Researcher: The target is a GRAM domain-containing protein from Actinomycetes, possibly just one domain of it, with this sequence: MPHPHGATHTSAGNLVTDPASGLEKLLAYQPLQALTGLYGKISLGGHIHVTPNELAFIPHSLNATHTELHIPLDHITGLRPHRRLAAALLTVTTQTGHEFNLVSWKRQAIIDAVNQARSTPRS

The starting binder is a nanobody: QVQLQESGGGLVQAGGSLRLSCAASGTISSIFAMGWYRQAPGKEREFVATIFDSGSTNYADSVKGRFTISRDNAKNTVYLQMNSLKPEDTAVYYCAVLLIIGGKIRIGDEYWGQGTQVTVSS

Co-folded model of the target and the binder:
């Protein structure tokens, strides 16, 4: 699948999500998962993109159990970098009260790209 | 296309309870989230509560411990049980639903109901 054209930032990262399958549930609740700060969750691998219009997460595998996330920049109300034990998180909050957690070591670059894109006139 | 029908609003004394319902109908793929929002006169619309397809919930701080969101997946219906109501809870309450379409969640593509008035008298 083609990636979004005009991306100003692209990096590998993870989306923290709820487990869906029996295997994912087993992985999410293993005792060692508590060391990551993500007990009861899974960490879905993929790429984080910032375009002039959106912040997107595209999972590495686009099968029926893996969903892309697309957040228009004008719907983002917060970008908060923080850590939970081993996990370097960027929490994205939206106008409709949703929170999404990304794992990334490029968190400031993502924040800068979003801020740059929002300061540029566009439709 | 999705249509949302809210019900259960009305006038209630402070300290009382109401239960709001919102039924989704139409062309419904997978529902990622259903939620409640409210708008008081002269204020911007604010988040109240959301329930996700996982069953996880999120609440605004102002309603935690008093309001409970739940859903009936078979009916594509979300409920808001509002207890210990205060005059500050007076607002039009809106239901919203966010779908997964074509393997994608697009924030901002929510479907919204027309709203139901909740009035809490002191």
């Amino acid at each position: 699948m083609p990636h979004p054209h005009g991306a100003t930032h692209t990096s590998a990262g993870n989306l923290v999500t709820d487990p869906a399958s029996g295997l994912e549930k087993l992985l999410a609740y293993q005792p060692l998962q508590a060391l990551t700060g993500l007990y009861g969750k899974i960490s879905l691998g993929g790429h984080i993109h910032v375009t002039p219009n959106e912040l997107a997460f595209i999972p590495h595998s686009l099968n029926a159990t893996h969903t892309e996330l697309h957040i228009p920049l004008d719907h983002i109300t917060g970008l908060r970098p923080h850590r939970r034990l081993a996990a370097a998180l960027l929490t994205v909050t939206t106008q409709t009260g949703h929170e999404f957690n990304l794992v990334s070591w490029k968190r400031q670059a993502i924040i800068d790209a979003v801020n740059q894109a929002r300061s540029t006139p566009r439709s | 296309q999705v249509q949302l029908q809210e019900s259960g609003g009305g006038l209630v004394q402070a300290g009382g309870s109401l239960r709001l319902s919102c039924a989704a109908s139409g062309t419904i793929s997978s529902i990622f989230a259903m939620g409640w929002y409210r708008q008081a006169p002269g204020k911007e619309r604010e988040f109240v509560a959301t329930i996700f397809d996982s069953g996880s919930t999120n609440y605004a701080d102002s309603v935690k411990g008093r309001f409970t969101i739940s859903r009936d997946n078979a009916k594509n219906t979300v409920y808001l049980q509002m207890n210990s109501l205060k005059p500050e809870d007076t607002a039009v309450y809106y239901c919203a639903v966010l779908l997964i379409i074509g393997g994608k969640i697009r924030i901002g593509d929510e479907y919204w109901g027309q709203g139901t008035q909740v009035t809490v008298s002191s």

How does it sit on the target?

Modeller: Every structure and every binding outcome here comes from computation, with nothing measured. Residues are numbered sequentially along each chain, without an antibody numbering scheme.

CDR3 lies along a target strand, where the binder's Gly103, Ile105 and Ile107 form backbone hydrogen bonds with the target's Glu68 and His70. Ile107 also nestles among the target's Leu69, Ile71, His75, Thr94, His98 and Phe100. Nearby, the binder's Tyr37 and Glu110 hydrogen-bond to the target's Thr96, and framework Phe47 rests on its Gly97. In CDR1, Phe32 meets the target's Phe100, and in CDR2, Ser54 hydrogen-bonds to the target's Asp18.

Researcher: What does Asp53Asn do in the binder's CDR2?

Modeller: It is predicted to stabilize the complex. Neither residue holds a steady contact with the target, so direct interactions don't explain it. Removing a negative charge from a loop near the target's Asp18 may help, but that is an inference. This mutant becomes the baseline, the best design so far, on which further replacements are made.

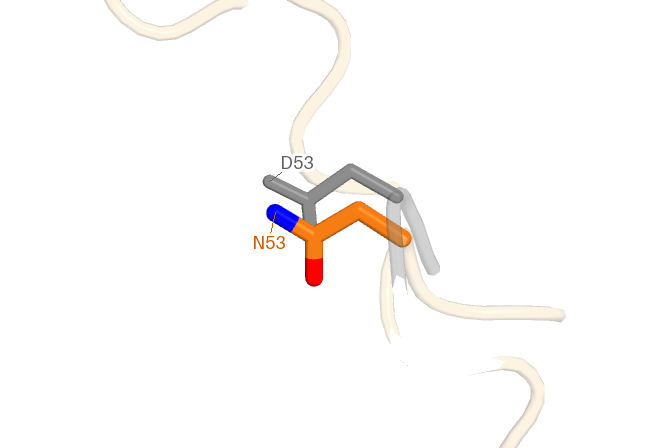
Asp53Asn, with the old side chain gray and the new one orange; target residues, blue in the close-ups, are too distant to appear here. Each close-up shows one of several predicted models, with close polar atoms joined by dashes; the discussion ignores those that don't recur across predictions.

Researcher: And Ser54Phe, next door?

Modeller: Computed binding goes down. Serine both touches the target's Asp18 and hydrogen-bonds to it, whereas phenylalanine only touches it. Elsewhere, the binder's Glu110 gains contact with the target's Thr96. The ring may fit poorly in this version of the loop, though the result doesn't establish that the hydrogen bond is needed. Ser54 stays.

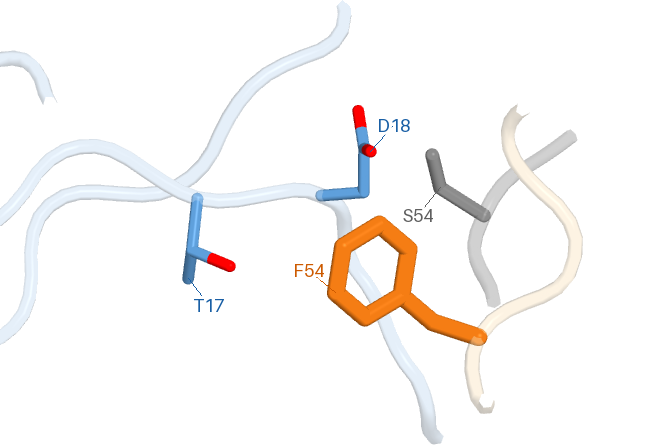
Ser54Phe beside the target's Thr17 and Asp18.

Researcher: What about Ile107His in CDR3?

Modeller: That is a large predicted loss. Histidine keeps the backbone bond to the target's His70 and most of the packing, loses touch with His75, and adds a hydrogen bond to Thr96. The binder's Lys104 even gains a salt bridge to the target's Glu68. The likely trouble is a flat, polar ring in a site lined partly by the target's Ile71 and Phe100, where an aliphatic side chain is easier to bury. The baseline keeps isoleucine.

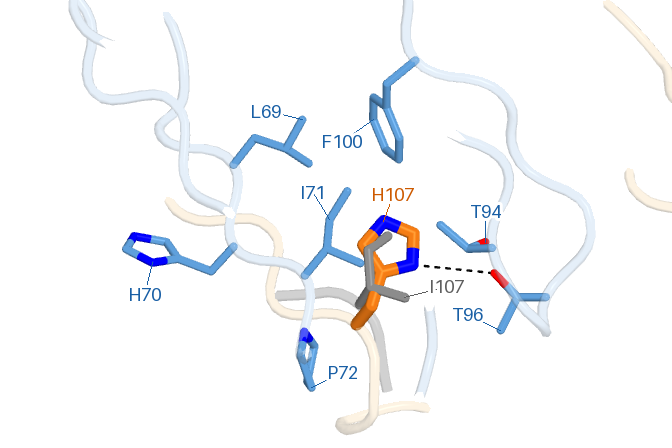
Ile107His among the target's Leu69, His70, Ile71, Thr94, Thr96 and Phe100.

Researcher: How does Arg106Lys fare in the same loop?

Modeller: It is predicted to destabilize the complex, so arginine remains. Both side chains are positive and only graze the target's His70, and the binder's Phe47 picks up contact with the target's Thr96. Nothing in those contacts accounts for the drop.

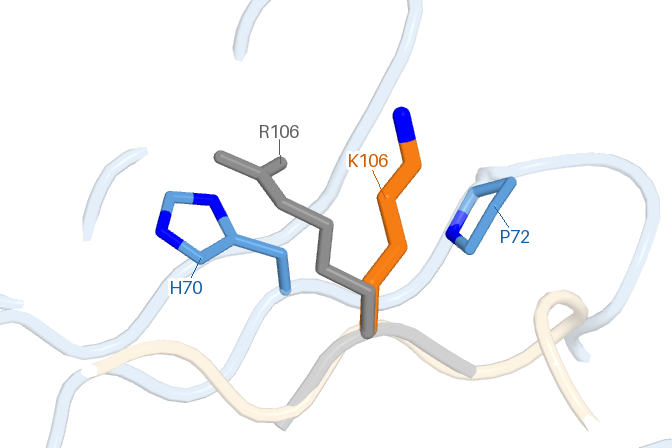
Arg106Lys near the target's His70 and Pro72.

Researcher: What happens with Ile100Tyr, also in CDR3?

Modeller: The replacement is predicted to be damaging and is dropped. Isoleucine just brushes the target's Thr67, while tyrosine settles against it. The closer contact brings no predicted benefit, perhaps because the larger ring is awkward for the loop to accommodate.

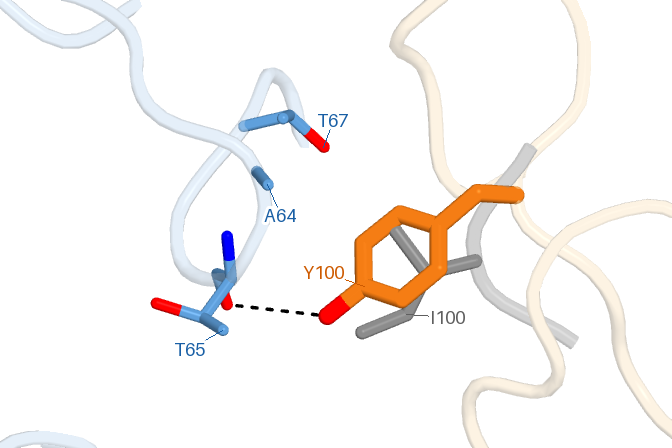
Ile100Tyr with the target's Ala64, Thr65 and Thr67.

Researcher: And Leu98Pro, near the start of that loop?

Modeller: Computed binding falls sharply. The binder's leucine lies against the target's His98, but the proline mutant has no reliably predicted position on the target, so I can't describe new contacts. Proline restricts the backbone and lacks an amide hydrogen, which could distort the base of CDR3. Leucine is retained.

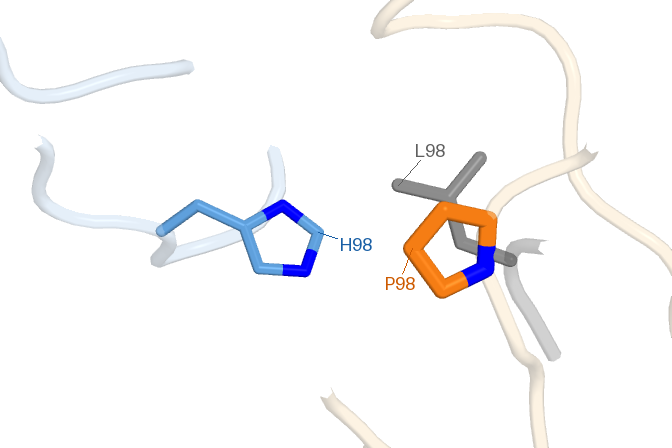
Leu98Pro and the target's His98.

Researcher: In CDR1, what comes of Ala33Ser?

Modeller: A predicted gain. Alanine makes only glancing contact with the target's His98, while serine hydrogen-bonds to it. A hydroxyl adds little bulk and gives the histidine ring a polar partner, which plausibly explains the improvement. The baseline now carries Ser33 along with Asn53.

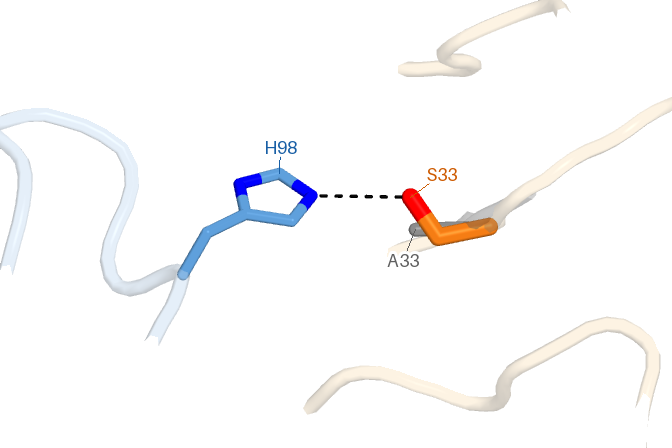
Ala33Ser next to the target's His98.

Researcher: What does Ser54Arg do on that baseline?

Modeller: It is predicted to be tolerated, with no real change. In place of serine's contacts with the target's Asp18, arginine hydrogen-bonds to the backbone of Asp18 and Thr65 and forms a salt bridge with the target's Glu24. The binder's Arg106 meanwhile loses its packing on the target's His70. The cost of ordering and desolvating a long, charged side chain may cancel the new bonds. Serine stays.

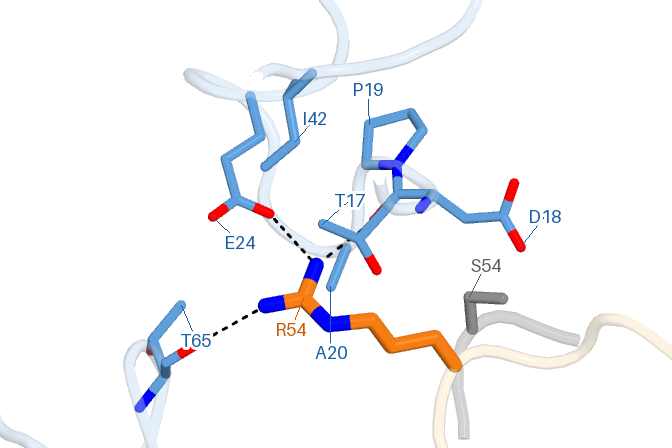
Ser54Arg with target residues including Asp18, Glu24 and Thr65.

Researcher: How about Gly108Ser in CDR3?

Modeller: It is predicted to destabilize the complex severely. Glycine sits at the edge of contact with the target's His75, and with serine the binder's placement becomes too uncertain to read. The loop may need a backbone shape that glycine adopts easily, or there may be no room for a side chain. The baseline keeps Gly108.

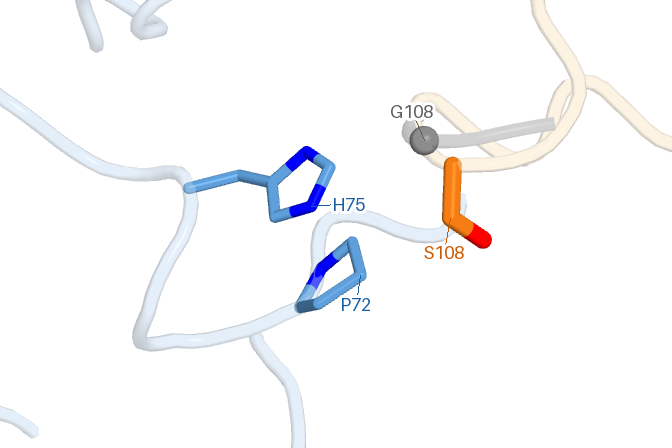
Gly108Ser near the target's Pro72 and His75.

Researcher: What is the result for Ser54Leu?

Modeller: Computed binding holds level. Leucine gives up the hydrogen bond to the target's Asp18, still leans on that residue, and reaches the target's Ala20. A little nonpolar contact seems to serve as well as the polar one, and the baseline is unchanged.

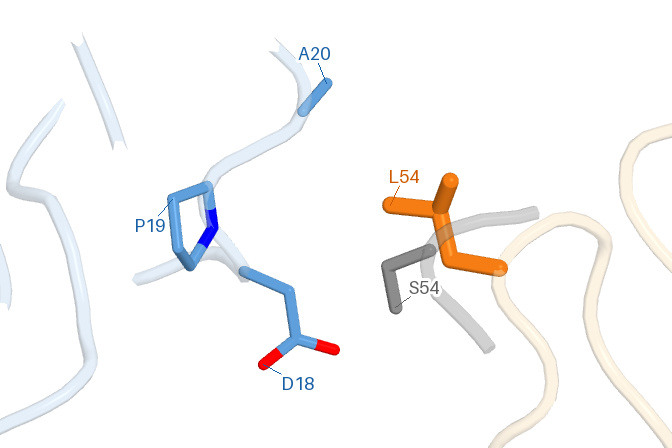
Ser54Leu beside the target's Asp18, Pro19 and Ala20.

Researcher: And Ile107Leu?

Modeller: There is neither a predicted gain nor a loss. Leucine preserves the backbone bond to the target's His70 and the packing on Ile71, His98 and Phe100. Contact with His75 and Thr94 goes, as does the hydrogen bond from the binder's Glu110 to the target's Thr96. Set beside histidine, this suggests that aliphatic character matters more than exact branching. Isoleucine remains in the baseline.

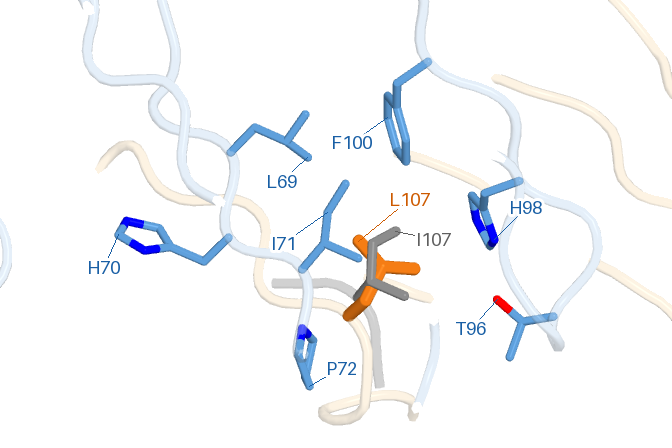
Ile107Leu among the target's Leu69, His70, Ile71, His98 and Phe100.

Researcher: What if the side chain is removed, with Ser54Gly?

Modeller: That is predicted to be neutral and isn't carried forward. The hydrogen bond to the target's Asp18 disappears, leaving only a faint touch. Since nothing replaces it, serine's bond appears to contribute little on this baseline.

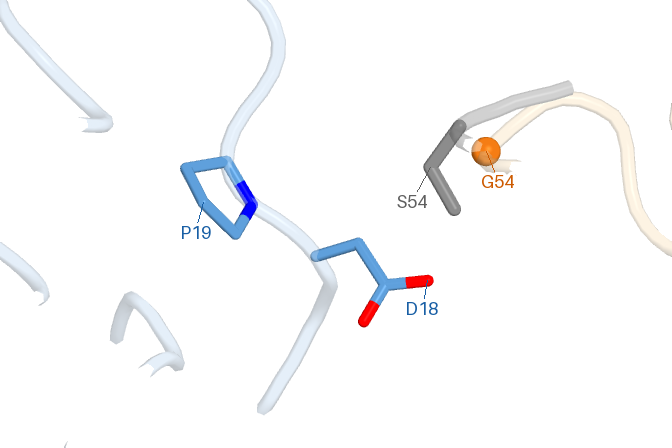
Ser54Gly with the target's Asp18 and Pro19.

Researcher: How does Arg106Asn compare?

Modeller: Computed binding stays about the same. On this baseline arginine rests against the target's His70, and the shorter, uncharged asparagine scarcely reaches it. Neither the charge nor the closer contact looks necessary, which leaves the predicted loss with lysine unexplained. Arg106 is kept.

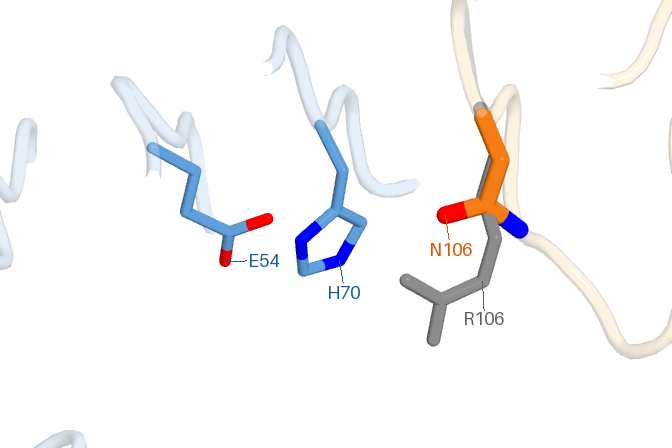
Arg106Asn near the target's Glu54 and His70.

Researcher: What about Gly103Ser, earlier in CDR3?

Modeller: It is predicted to be tolerated, without improving on the baseline, so glycine stays. Both residues make the same backbone hydrogen bond to the target's Glu68. That bond needs no particular side chain, and this position seems to have room for a small one, unlike the binder's position 108.

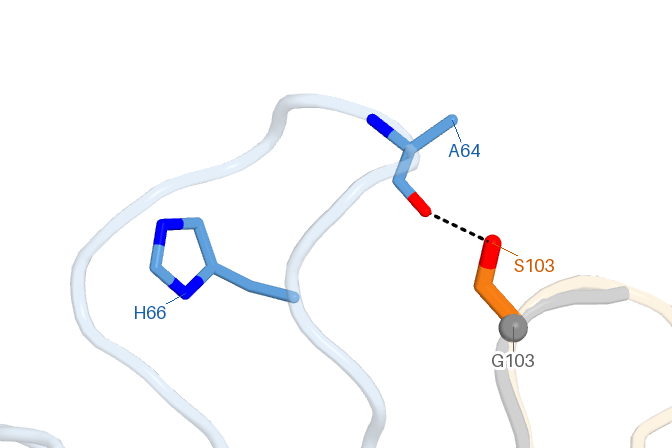
Gly103Ser beside the target's Ala64 and His66.

Researcher: In CDR2, what does Phe52Glu do?

Modeller: It is predicted to be advantageous. Phenylalanine only skims the target's Asp18 and His98. Glutamate puts a negative charge close to Asp18, and the binder's Ser56 loses a hydrogen bond to that same aspartate. Both changes would ordinarily be unfavorable, so the contacts don't explain the result. Glu52 joins Ser33 and Asn53 in the baseline.

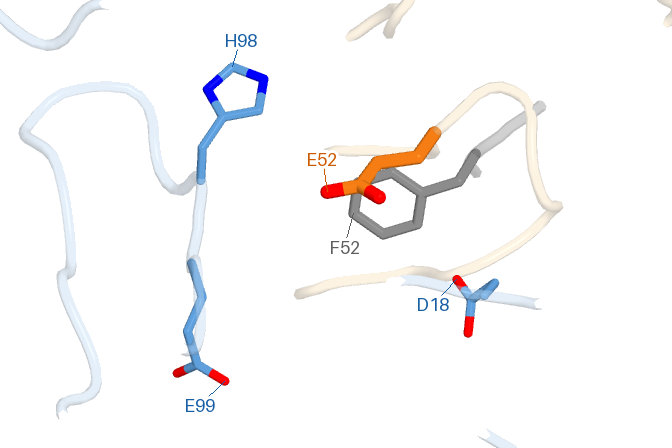
Phe52Glu with the target's Asp18, His98 and Glu99.

Researcher: With Glu52 in place, how does Ser54Phe fare?

Modeller: This time computed binding is essentially unchanged. Phenylalanine again loses the hydrogen bond to the target's Asp18, but now lies against Ala20 as well as Asp18. The binder's Ser56 gains hydrogen bonds to the target's Asp18 and Lys41, and its Glu110 gains contact with the target's Thr96. These may compensate. The baseline has acquired both Ser33 and Glu52 since the earlier phenylalanine mutant, so neither can be singled out as the cause of the difference. Ser54 stays.

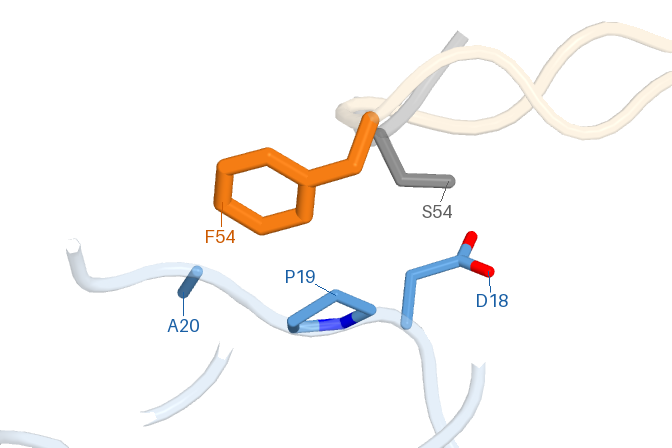
Ser54Phe against the target's Asp18, Pro19 and Ala20.

Researcher: And Phe32Trp in CDR1?

Modeller: The prediction is no appreciable change. Tryptophan keeps the contact with the target's Phe100 and extends to His98. The binder's Ser33 and Thr50 also gain packing on that histidine, while its Ile107 loses it and its Phe47 leaves the target's Thr96. The bigger ring seems to redistribute contact without a net benefit, and phenylalanine is retained.

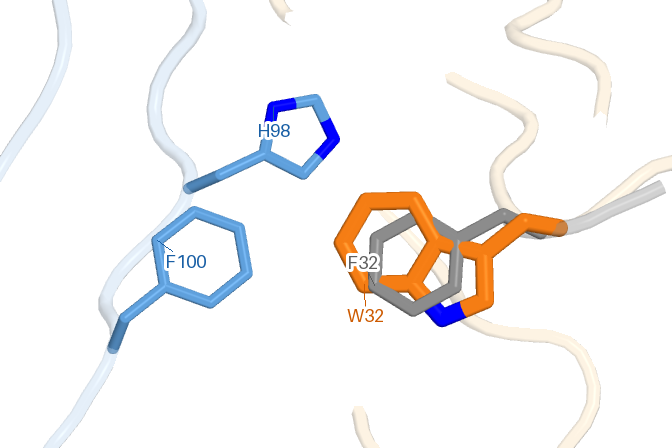
Phe32Trp with the target's His98 and Phe100.

Researcher: What does Ser33Ile do?

Modeller: It is predicted to be highly damaging. Isoleucine presses on the target's His98 where serine hydrogen-bonds to it, and the binder's Ile107 loses that histidine while gaining the target's Leu69. Alanine lacks the hydrogen bond too, so the size of the loss suggests that branched bulk also crowds the site. The baseline keeps serine.

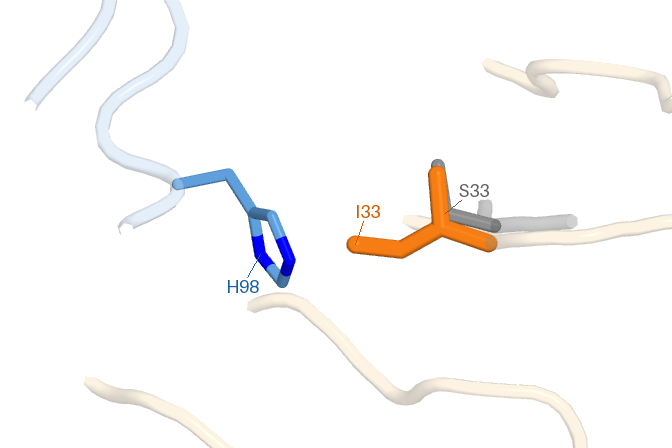
Ser33Ile next to the target's His98.

Researcher: Which design comes out best overall?

Modeller: The one combining Ala33Ser, Phe52Glu and Asp53Asn. It shows a large predicted gain over the start, and its interface is modelled with confidence. Its sequence is: QVQLQESGGGLVQAGGSLRLSCAASGTISSIFSMGWYRQAPGKEREFVATIENSGSTNYADSVKGRFTISRDNAKNTVYLQMNSLKPEDTAVYYCAVLLIIGGKIRIGDEYWGQGTQVTVSS

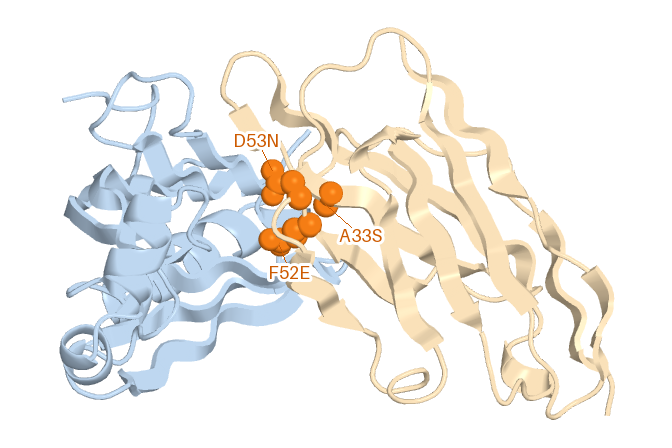
The whole final complex, with the target pale blue, the binder pale orange and the side chains that differ from the start as orange spheres.

Researcher: So what does this target want from a binder?

Modeller: The predictions favor a CDR3 that pairs its backbone with the target's Glu68 and His70 through binder positions 103, 105 and 107. Position 107 does best with an aliphatic side chain, isoleucine or leucine, against the target's Ile71, His98 and Phe100. Leu98 and Gly108 are worth preserving in the binder, probably for the loop's shape.

In CDR1, they favor a small hydrogen-bonding residue at 33 facing the target's His98, and either aromatic tried at 32 serves against the target's Phe100. The binder's Tyr37, Phe47, Asn58 and Glu110 meet the target's Thr96 and Gly97, though no replacement tests them directly. In CDR2, Glu52 and Asn53 are preferred for reasons the contacts leave open, while position 54 accepts varied side chains without a predicted gain.

The binder residues that the predictions argue against most strongly are histidine at 107, proline at 98, serine at 108 and isoleucine at 33. Tyrosine at 100 and lysine at 106 are also disfavored, as is phenylalanine at 54 in one setting. Extra contacts alone are a poor guide here, since several mutants add them while computed binding stays level or goes down.